Editing a minibinder against a lipocalin-like protein

The target is a lipocalin-like domain-containing protein from an unclassified Polaribacter.

Target sequence: MFFLFFISFNLNSQNINENLIGVWSFKSNLSKNHFILSKEDSLTIKNIGYQFLENKKLIVRHFVNTRICMMSDLRFKNYKKGSWKIENDILSITWLKNKNNIKEKWIIYNCSREELEIKIIDYQIKN

Starting binder: MSEDEKPVTEEEEKEVVKIVQEVGEDLGPFLPTFVNFMNMYYSNDGKLTKKQAKDFAKAVKEAKAEKAAEEAQQ

Computed backbone of the complex, before any changes:
């Protein structure tokens, strides 16, 4: 029983590192801070997105606050100064939005090639 | 058609946009509200009803109250 459990976690950990690479956007909110993300072809969506790169770098697409009058005018920008690492099932994220250094921690419940299930357990903004 | 199912007016859309811009400055505590709203907005082909606008404004107000309560306890 315990050997099968450990073997399963080890395989999932290798698959998580491989499957995580690419572009993800929020698909649904299951409960507070608990989300499903889906794979995207590119980080050009009109929504928040995360691109995890093989070299542990991260690009975050995030809302840009500009004066607008219509929802169709919402703007998103790619912030290219980020990094990520996984220790066990905890994904640690650091990225820079202008002057703000943002740090996040996610529990990864599942990461297939097309679906990422997480819970955000820490979110810190420092000027 | 009920009033709630009618599309937002131009003024009502401007108010929604103001709220989106306000929460967009710091999405941490507002991320669930933003995600739910944007997904609904896109699933409706970029159309907003008065009910959807009201529900969004209410969710933001509730998230602000929760954030303020948490900060008061720190």
């Amino acid at each position: 029983m315990f050997f099968l459990f450990f073997i399963s976690f080890n395989l999932n950990s290798q698959n998580i590192n491989e499957n995580l690479i690419g572009v993800w956007s929020f698909k649904s909110n299951l409960s507070k801070n608990h989300f499903i993300l889906s794979k995207e072809d590119s980080l050009t969506i009109k929504n928040i997105g995360y691109q995890f790169l093989e070299n542990k770098k991260l690009i975050v697409r995030h809302f840009v606050n500009t004066r607008i009058c219509m929802m169709s005018d919402l703007r998103f920008k790619n912030y290219k100064k980020g990094s990520w690492k996984i220790e066990n099932d905890i994904l640690s994220i650091t990225w820079l939005k202008n002057k703000n250094n943002i740090k996040e921690k996610w529990i990864i419940y599942n990461c297939s090639r097309e679906e990422l299930e997480i819970k955000i357990i820490d979110y810190q903004i420092k000027n | 058609m009920s009033e709630d199912e009618k599309p937002v007016t131009e003024e009502e859309e401007k108010e929604v946009v103001k709220i989106v811009q306000e929460v967009g400055e710091d999405l941490g505590p507002f991320l669930p509200t933003f995600v739910n709203f944007m997904n609904m907005y896109y699933s409706n082909d970029g159309k907003l009803t008065k009910k959807q606008a009201k529900d969004f404004a209410k969710a933001v107000k509730e998230a602000k109250a929760e954030k303020a309560a948490e900060e008061a306890q720190q």

All structures and binding effects here, however plausible, are computed rather than measured.

1. Q: In the binder, helix 1's V17 touches target I68 through M71, G24 grazes target F63, and helix 2's M38 meets target M71 and L74. What does V17A/G24K/M38L do?
A: It ranks better and becomes the working design. K24 lies against target F63, I68 and L74 and hydrogen-bonds to the T66 backbone, while L38 reaches target N47 and F76. Lysine probably fills space that glycine left empty, though no edit is tested alone.

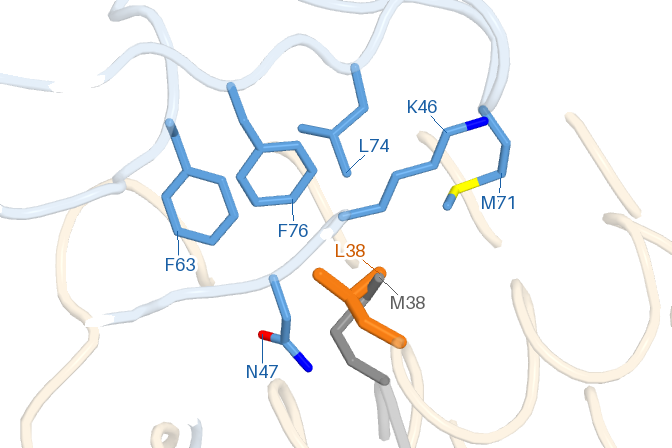
M38L near target N47, L74 and F76, with the old side chain gray, the new orange and target residues blue. Only one of the repeated predictions is pictured each time, with dashes for its possible hydrogen bonds; the text follows the consensus of the predictions, so the two can differ.

2. Q: Along helix 2, P32 touches target N29 and F35, Y41 target M71, and Y42 target K46. How does P32E/Y41W/Y42Q fare?
A: Computed binding hardly moves, so the working design stays. E32 hydrogen-bonds to target N29 and the N33 backbone, and W41 adds target L74. Contacts lost along helix 1 may offset these gains.

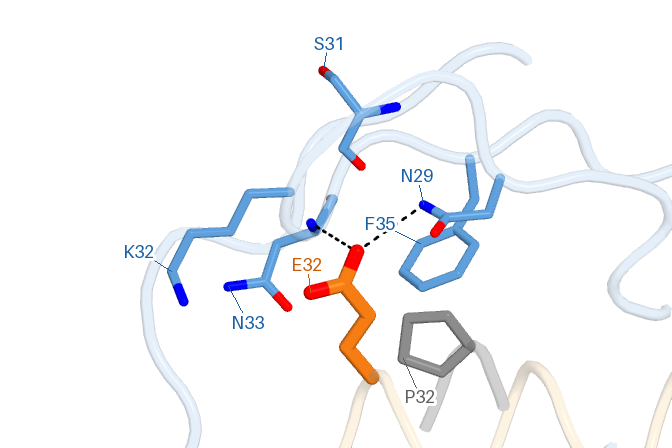
P32E beside target N29, N33 and F35.

3. Q: Binder A17 and F37 touch target M71, L38 meets target F76, and helix 3's E70 forms a salt bridge with target K32. What about A17P/F37V/L38M/E70N?
A: The variant ranks far worse and cannot be placed reliably on the target. Proline may distort helix 1, and asparagine lacks the charge for the bridge.

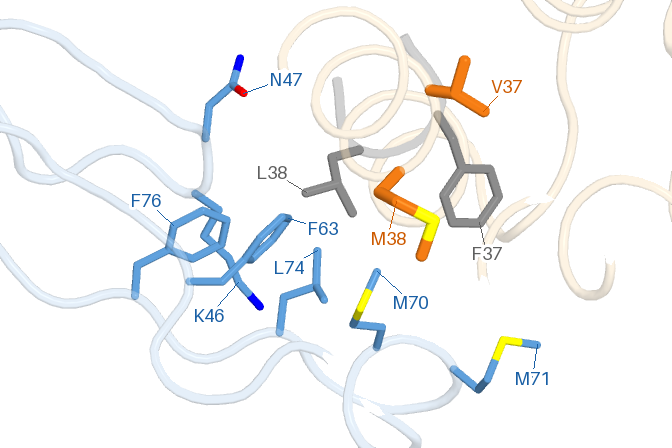
L38M/F37V near target M71, L74 and F76.

4. Q: Binder N39 hydrogen-bonds to target N47 and the F26 backbone, Y42 touches target K46, and helix 1's E13 and E25 make little contact. What follows from E13T/E25D/N39H/Y42L?
A: Binding is predicted to weaken greatly, and the binder's placement is uncertain. Histidine may be unable to reproduce asparagine's hydrogen bonds.

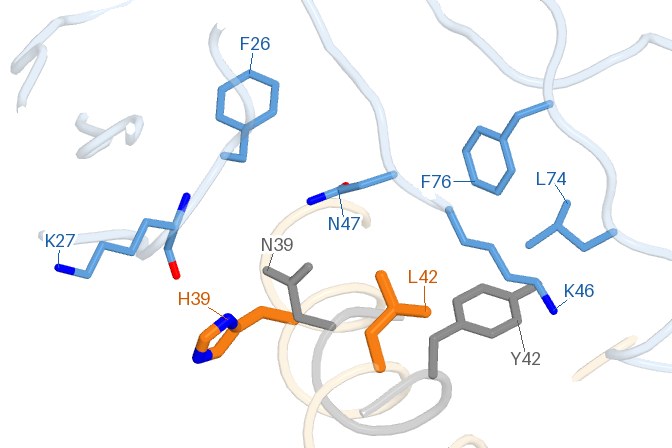
Y42L/N39H near target F26, K46 and N47.

5. Q: L27, in the binder's loop, rests on target F63, while E70 pairs with target K32. How does E13H/E25F/L27R/E70W compare?
A: It is far less likely to bind, by the model, and no dependable arrangement emerges. Putting a charge beside an aromatic ring and removing a salt bridge could both contribute.

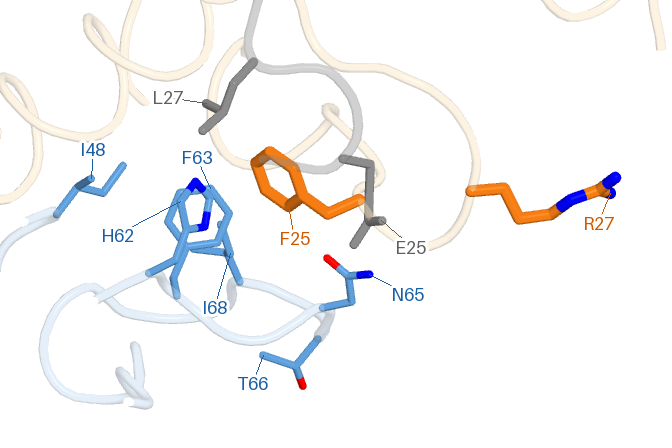
E25F/L27R near target H62, F63 and N65.

6. Q: Binder E13 grazes target M71, V16 sits against it, and Y42 meets target K46. What does E13W/V16I/Y42F do?
A: Computed binding drops sharply. W13 now touches target M71 as I16 withdraws, F42 adds target F76, and L38 loses target N47. These small shifts do not explain so large a drop.

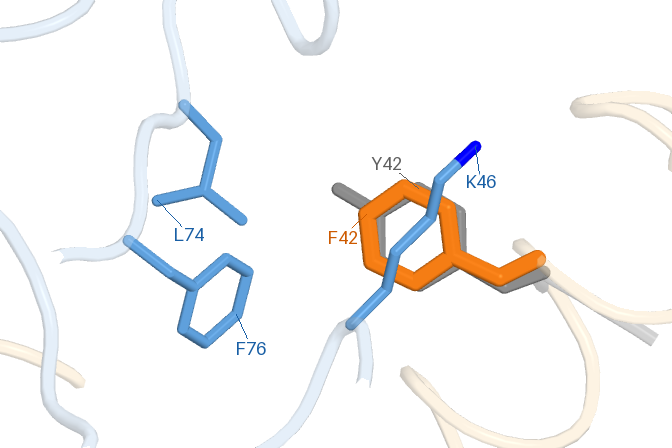
Y42F beside target K46, L74 and F76.

7. Q: E10 in helix 1 and G28 in the loop lack steady contacts, Q21 meets target R67 and I68, and L27 touches target F63. What comes of E10F/Q21N/L27P/G28L?
A: Binding is predicted to strengthen, making this the working design. F10 reaches target M70 and L28 reaches target I120 and Y123, while N21 and P27 keep similar partners. The added nonpolar contact is a likely reason.

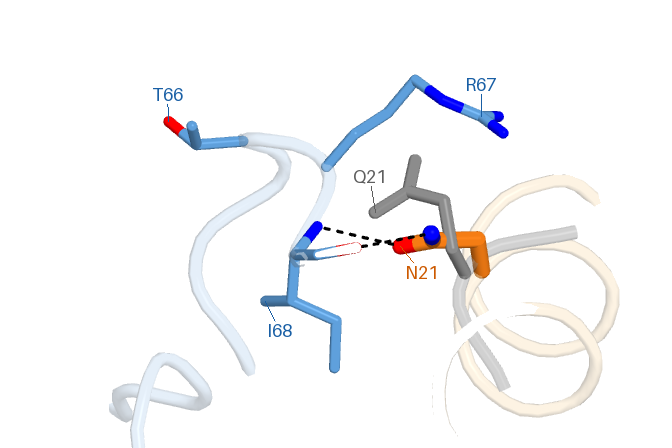
Q21N beside target T66, R67 and I68.

8. Q: Binder F10 touches target M70, K24 bonds to the target's V64 and T66 backbone, L28 meets target I120 and Y123, and E70 pairs with target K32. What about F10W/K24V/L28Y/E70R?
A: It ranks far worse. W10 and Y28 keep their partners, but V24 loses the hydrogen bonds and R70 brings positive charge near target K32. Both changes plausibly hurt.

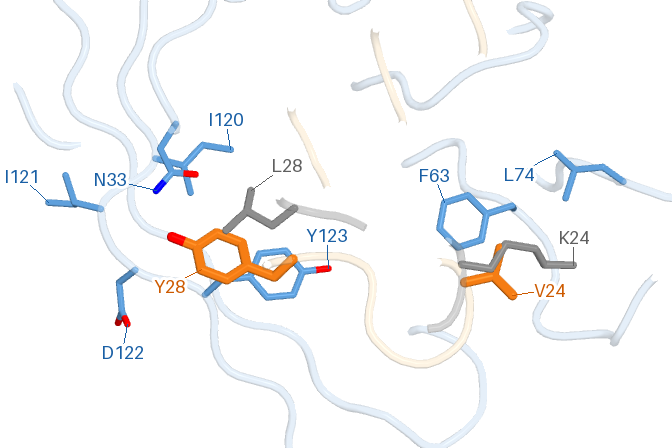
K24V/L28Y near target F63, I120 and Y123.

9. Q: In helix 2, L31 lies against target F26 and F35, and F34 against target F63. Helix 1's E13 touches target M70 and M71. How does E13A/E25I/L31N/F34D fare?
A: Computed binding falls steeply, leaving no trustworthy pose. Polar side chains probably suit this aromatic surface poorly, since burying them costs their bonds to water.

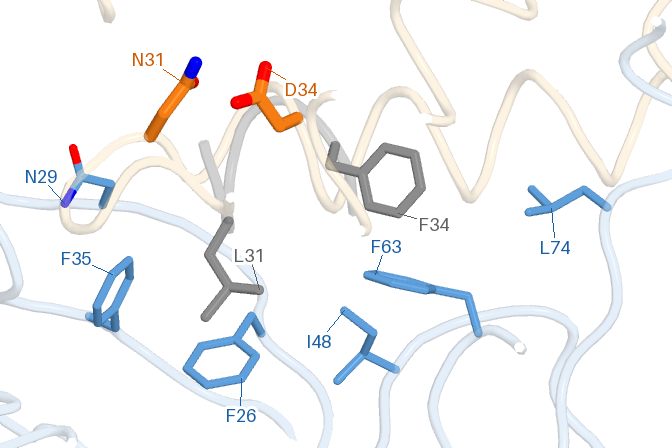
L31N/F34D overlaid on the earlier pose, near target F26, F35 and F63.

10. Q: Binder E25 grazes target R67, L28 meets target I120 and Y123, and F34 touches target F63. What does E13V/E25M/L28F/F34N do?
A: The model finds it much less likely to bind and cannot position it reliably. As in variant 9, a polar replacement for F34 is a suspect, but the other edits cloud the matter.

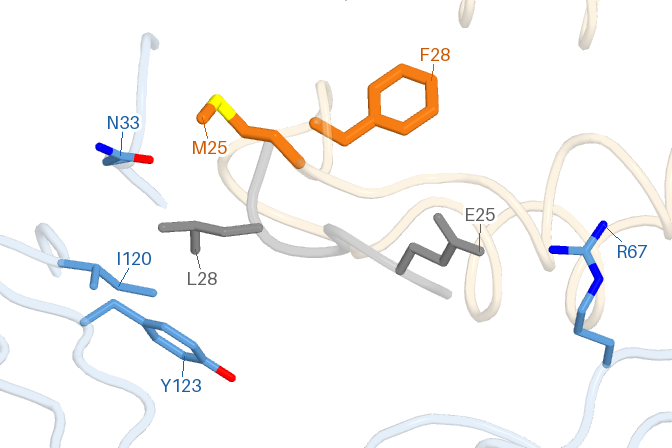
L28F/E25M overlaid on the earlier pose, near target R67, I120 and Y123.

11. Q: Binder E13 and K14 lie by target M70, N21 bonds to the target's I68 backbone, and E70 pairs with target K32. How does E13A/K14R/N21E/E70Q compare?
A: It ranks worse. E21 keeps the backbone bond and R14 settles against target M70, but A13 makes little contact and Q70 loses the salt bridge. Those losses may outweigh the gain.

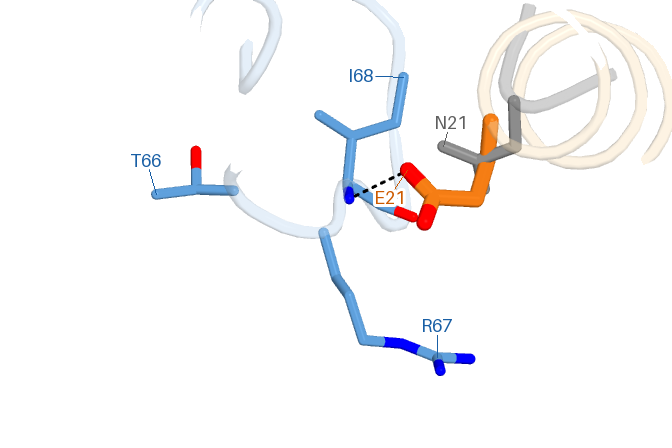
N21E beside target T66, R67 and I68.

12. Q: Binder N21 and K24 bond to the target's V64–I68 loop, Y42 touches target K46 and F76, and E70 meets target K32. What follows from N21D/K24R/Y42M/E70I?
A: Binding is predicted to weaken greatly. D21 gains a salt bridge with target R67, but R24 puts like charge near that residue and loses the bond to target V64. M42 leaves target F76, and I70 cannot pair with target K32, probably adding to the cost.

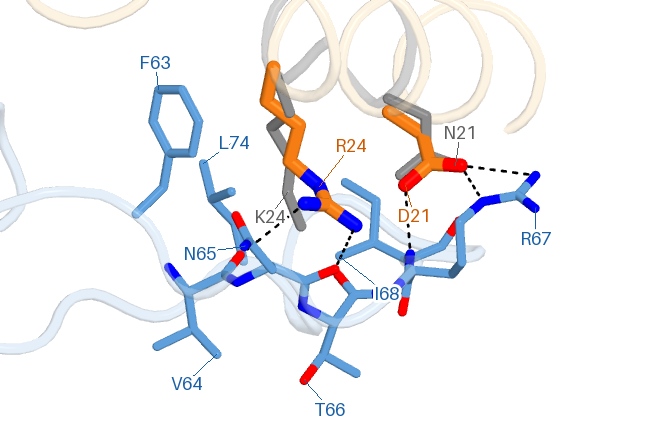
K24R/N21D near target V64, T66 and R67.

13. Q: Binder E5, in the opening loop, has no steady partner, F10 touches target M70, and K24 meets target F63 through T66. What about E5D/F10E/K24G?
A: Computed binding goes down. D5 and E10 have no steady contacts, and G24 only brushes the target. This suggests that F10, K24 or both contributed to the earlier gains.

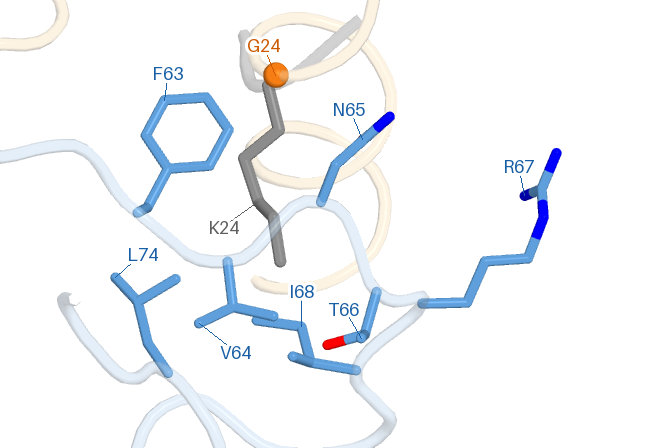
K24G near target F63, V64 and T66.

14. Q: Binder K24 bonds to target V64 and T66, L31 touches target F26 and F35, and L38 meets target N47 and F76. How does K24G/L31A/L38V fare?
A: It ranks far worse. G24 loses the hydrogen bonds, A31 shifts to target Y123, and V38 retains only target F76. The smaller side chains probably leave the interface underfilled.

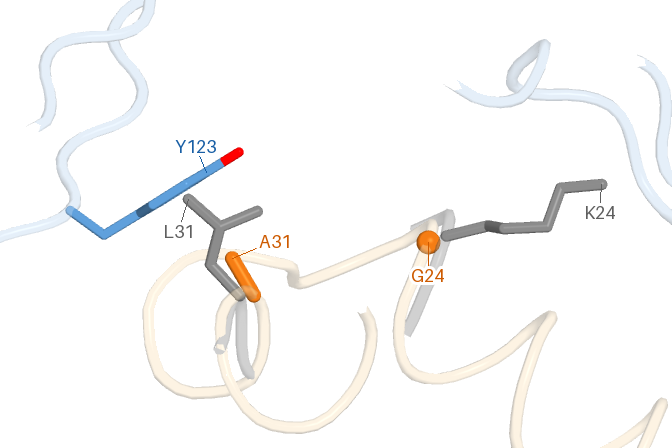
K24G/L31A near target Y123, with the old binder overlaid on the new pose.

15. Q: Early in helix 2, P32 touches target S28, N29 and F35. Binder T33 and loop residues D26 and F30 lack steady contacts. What does D26E/F30Y/P32A/T33P do?
A: It is more likely to bind, by the model, and becomes the working design. A32 keeps target N29 and F35, V35 adds target I48, and N39 regains its bond to the target's F26 backbone. Moving the proline may seat helix 2 better.

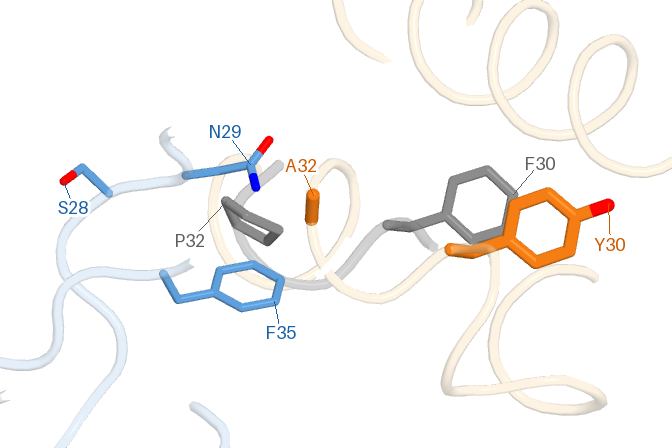
P32A/F30Y with target S28, N29 and F35.

16. Q: Binder L28 spans target I120 and Y123, F37 and Y41 touch target M71, and E70 pairs with target K32. What comes of L28V/F37Y/Y41F/E70D?
A: Computed binding falls sharply. The contacts with target M71 and K32 survive, but V28 loses target I120, and V35 no longer lies against target N47 and I48. Valine's shorter reach at position 28 may be part of the cause.

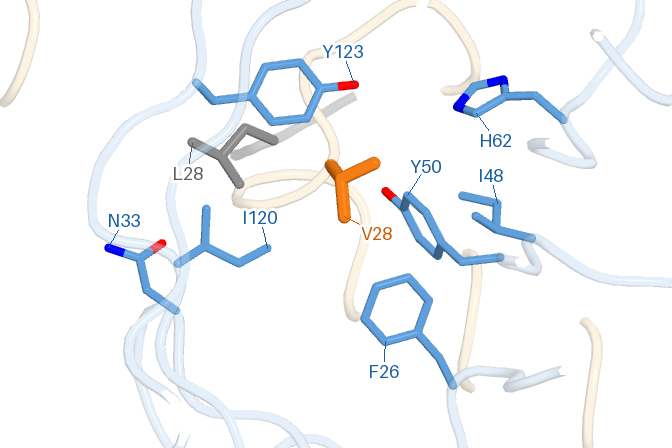
L28V near target I120 and Y123.

17. Q: Binder E13 grazes target M70 and M71, E25 grazes target R67, and helix 3's E66 pairs with target K32. How does E13M/E25D/E66D compare?
A: It ranks about the same and is not kept. D66 loses the salt bridge and F10 leaves target M70, while D25 meets target N65 and P27 reaches target Y123 and I125. Gains and losses may cancel.

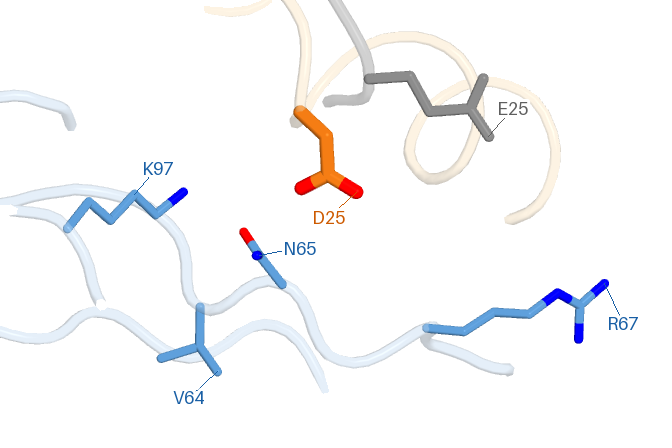
E25D near target N65 and R67.

18. Q: Helix 1's V20 touches target I68 and M71, while binder L28, F37 and Y42 meet target Y123, M71 and K46, respectively. What about V20F/L28F/F37Y/Y42F?
A: The edits are predicted to weaken binding. F20 adds target F63 and L74, but K24 trades its bonds to the target backbone at V64 and T66 for one at N65. The ring may crowd the neighbouring lysine.

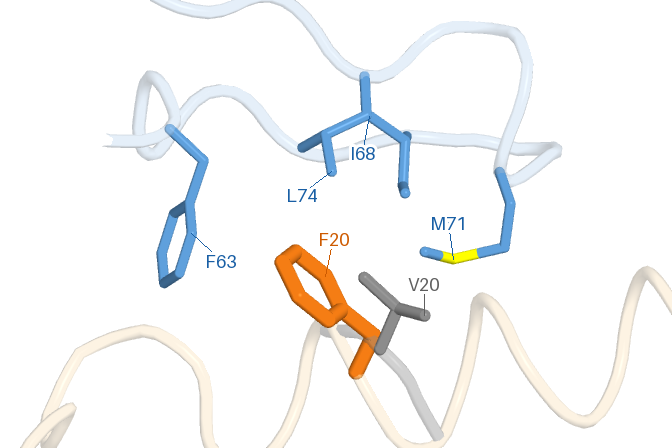
V20F among target F63, I68, M71 and L74.

19. Q: Binder A32 touches target N29 and F35, L38 and Y42 share target F76, and E70 pairs with target K32. What does A32V/L38W/Y42W/E70M do?
A: It ranks far worse. Both tryptophans bond to the target's K46 backbone, but V35 loses target N47 and I48, and the salt bridge from position 70 disappears. The extra bulk may displace helix 2.

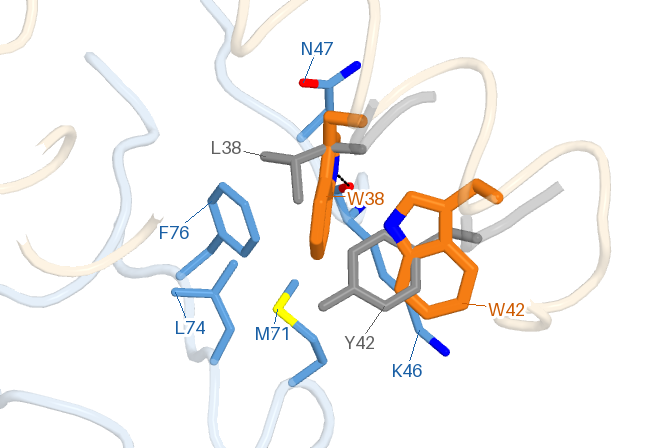
L38W/Y42W near target K46, N47 and F76.

The best design carries the edits of variants 1, 7 and 15 and ranks far better than the start: MSEDEKPVTFEEEKEVAKIVNEVKEEPLPYLAPFVNFLNMYYSNDGKLTKKQAKDFAKAVKEAKAEKAAEEAQQ

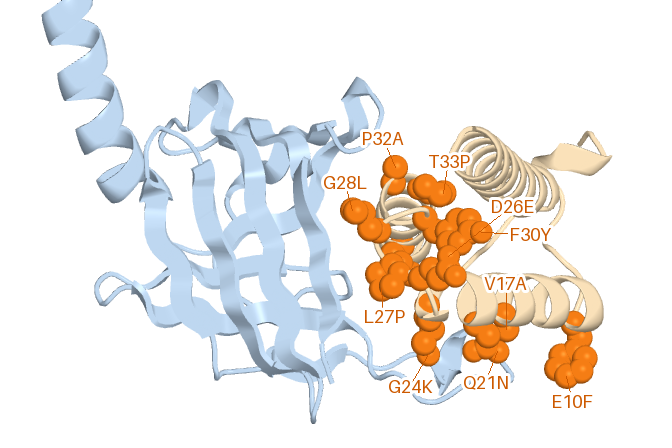
The final complex, with the target pale blue, the binder pale orange and side chains that differ from the start as orange spheres.

The predictions favor a nonpolar binder face edged with hydrogen bonds, though grouped edits leave each position's share uncertain. On helix 1, they favor F10 against target M70, compact A17 and V20 against target I68, and N21 and K24 bonding to the target's loop backbone. Further along, they favor L28 on target I120 and Y123, and hydrophobic L31, F34, V35 and L38 over target F26, F35, F63 and F76. Polar N39 bonds to target F26 and N47, aromatic F37 and Y41 cover target M71, and Y42 meets target K46 and F76.

The predictions also favor an acidic residue at binder position 70, facing target K32, since every variant lacking one ranks lower. They argue against shortening K24, making positions 31 or 34 polar, placing positive charge close to target K32 or R67, and adding large rings at positions 20 or 38 merely to gain contacts.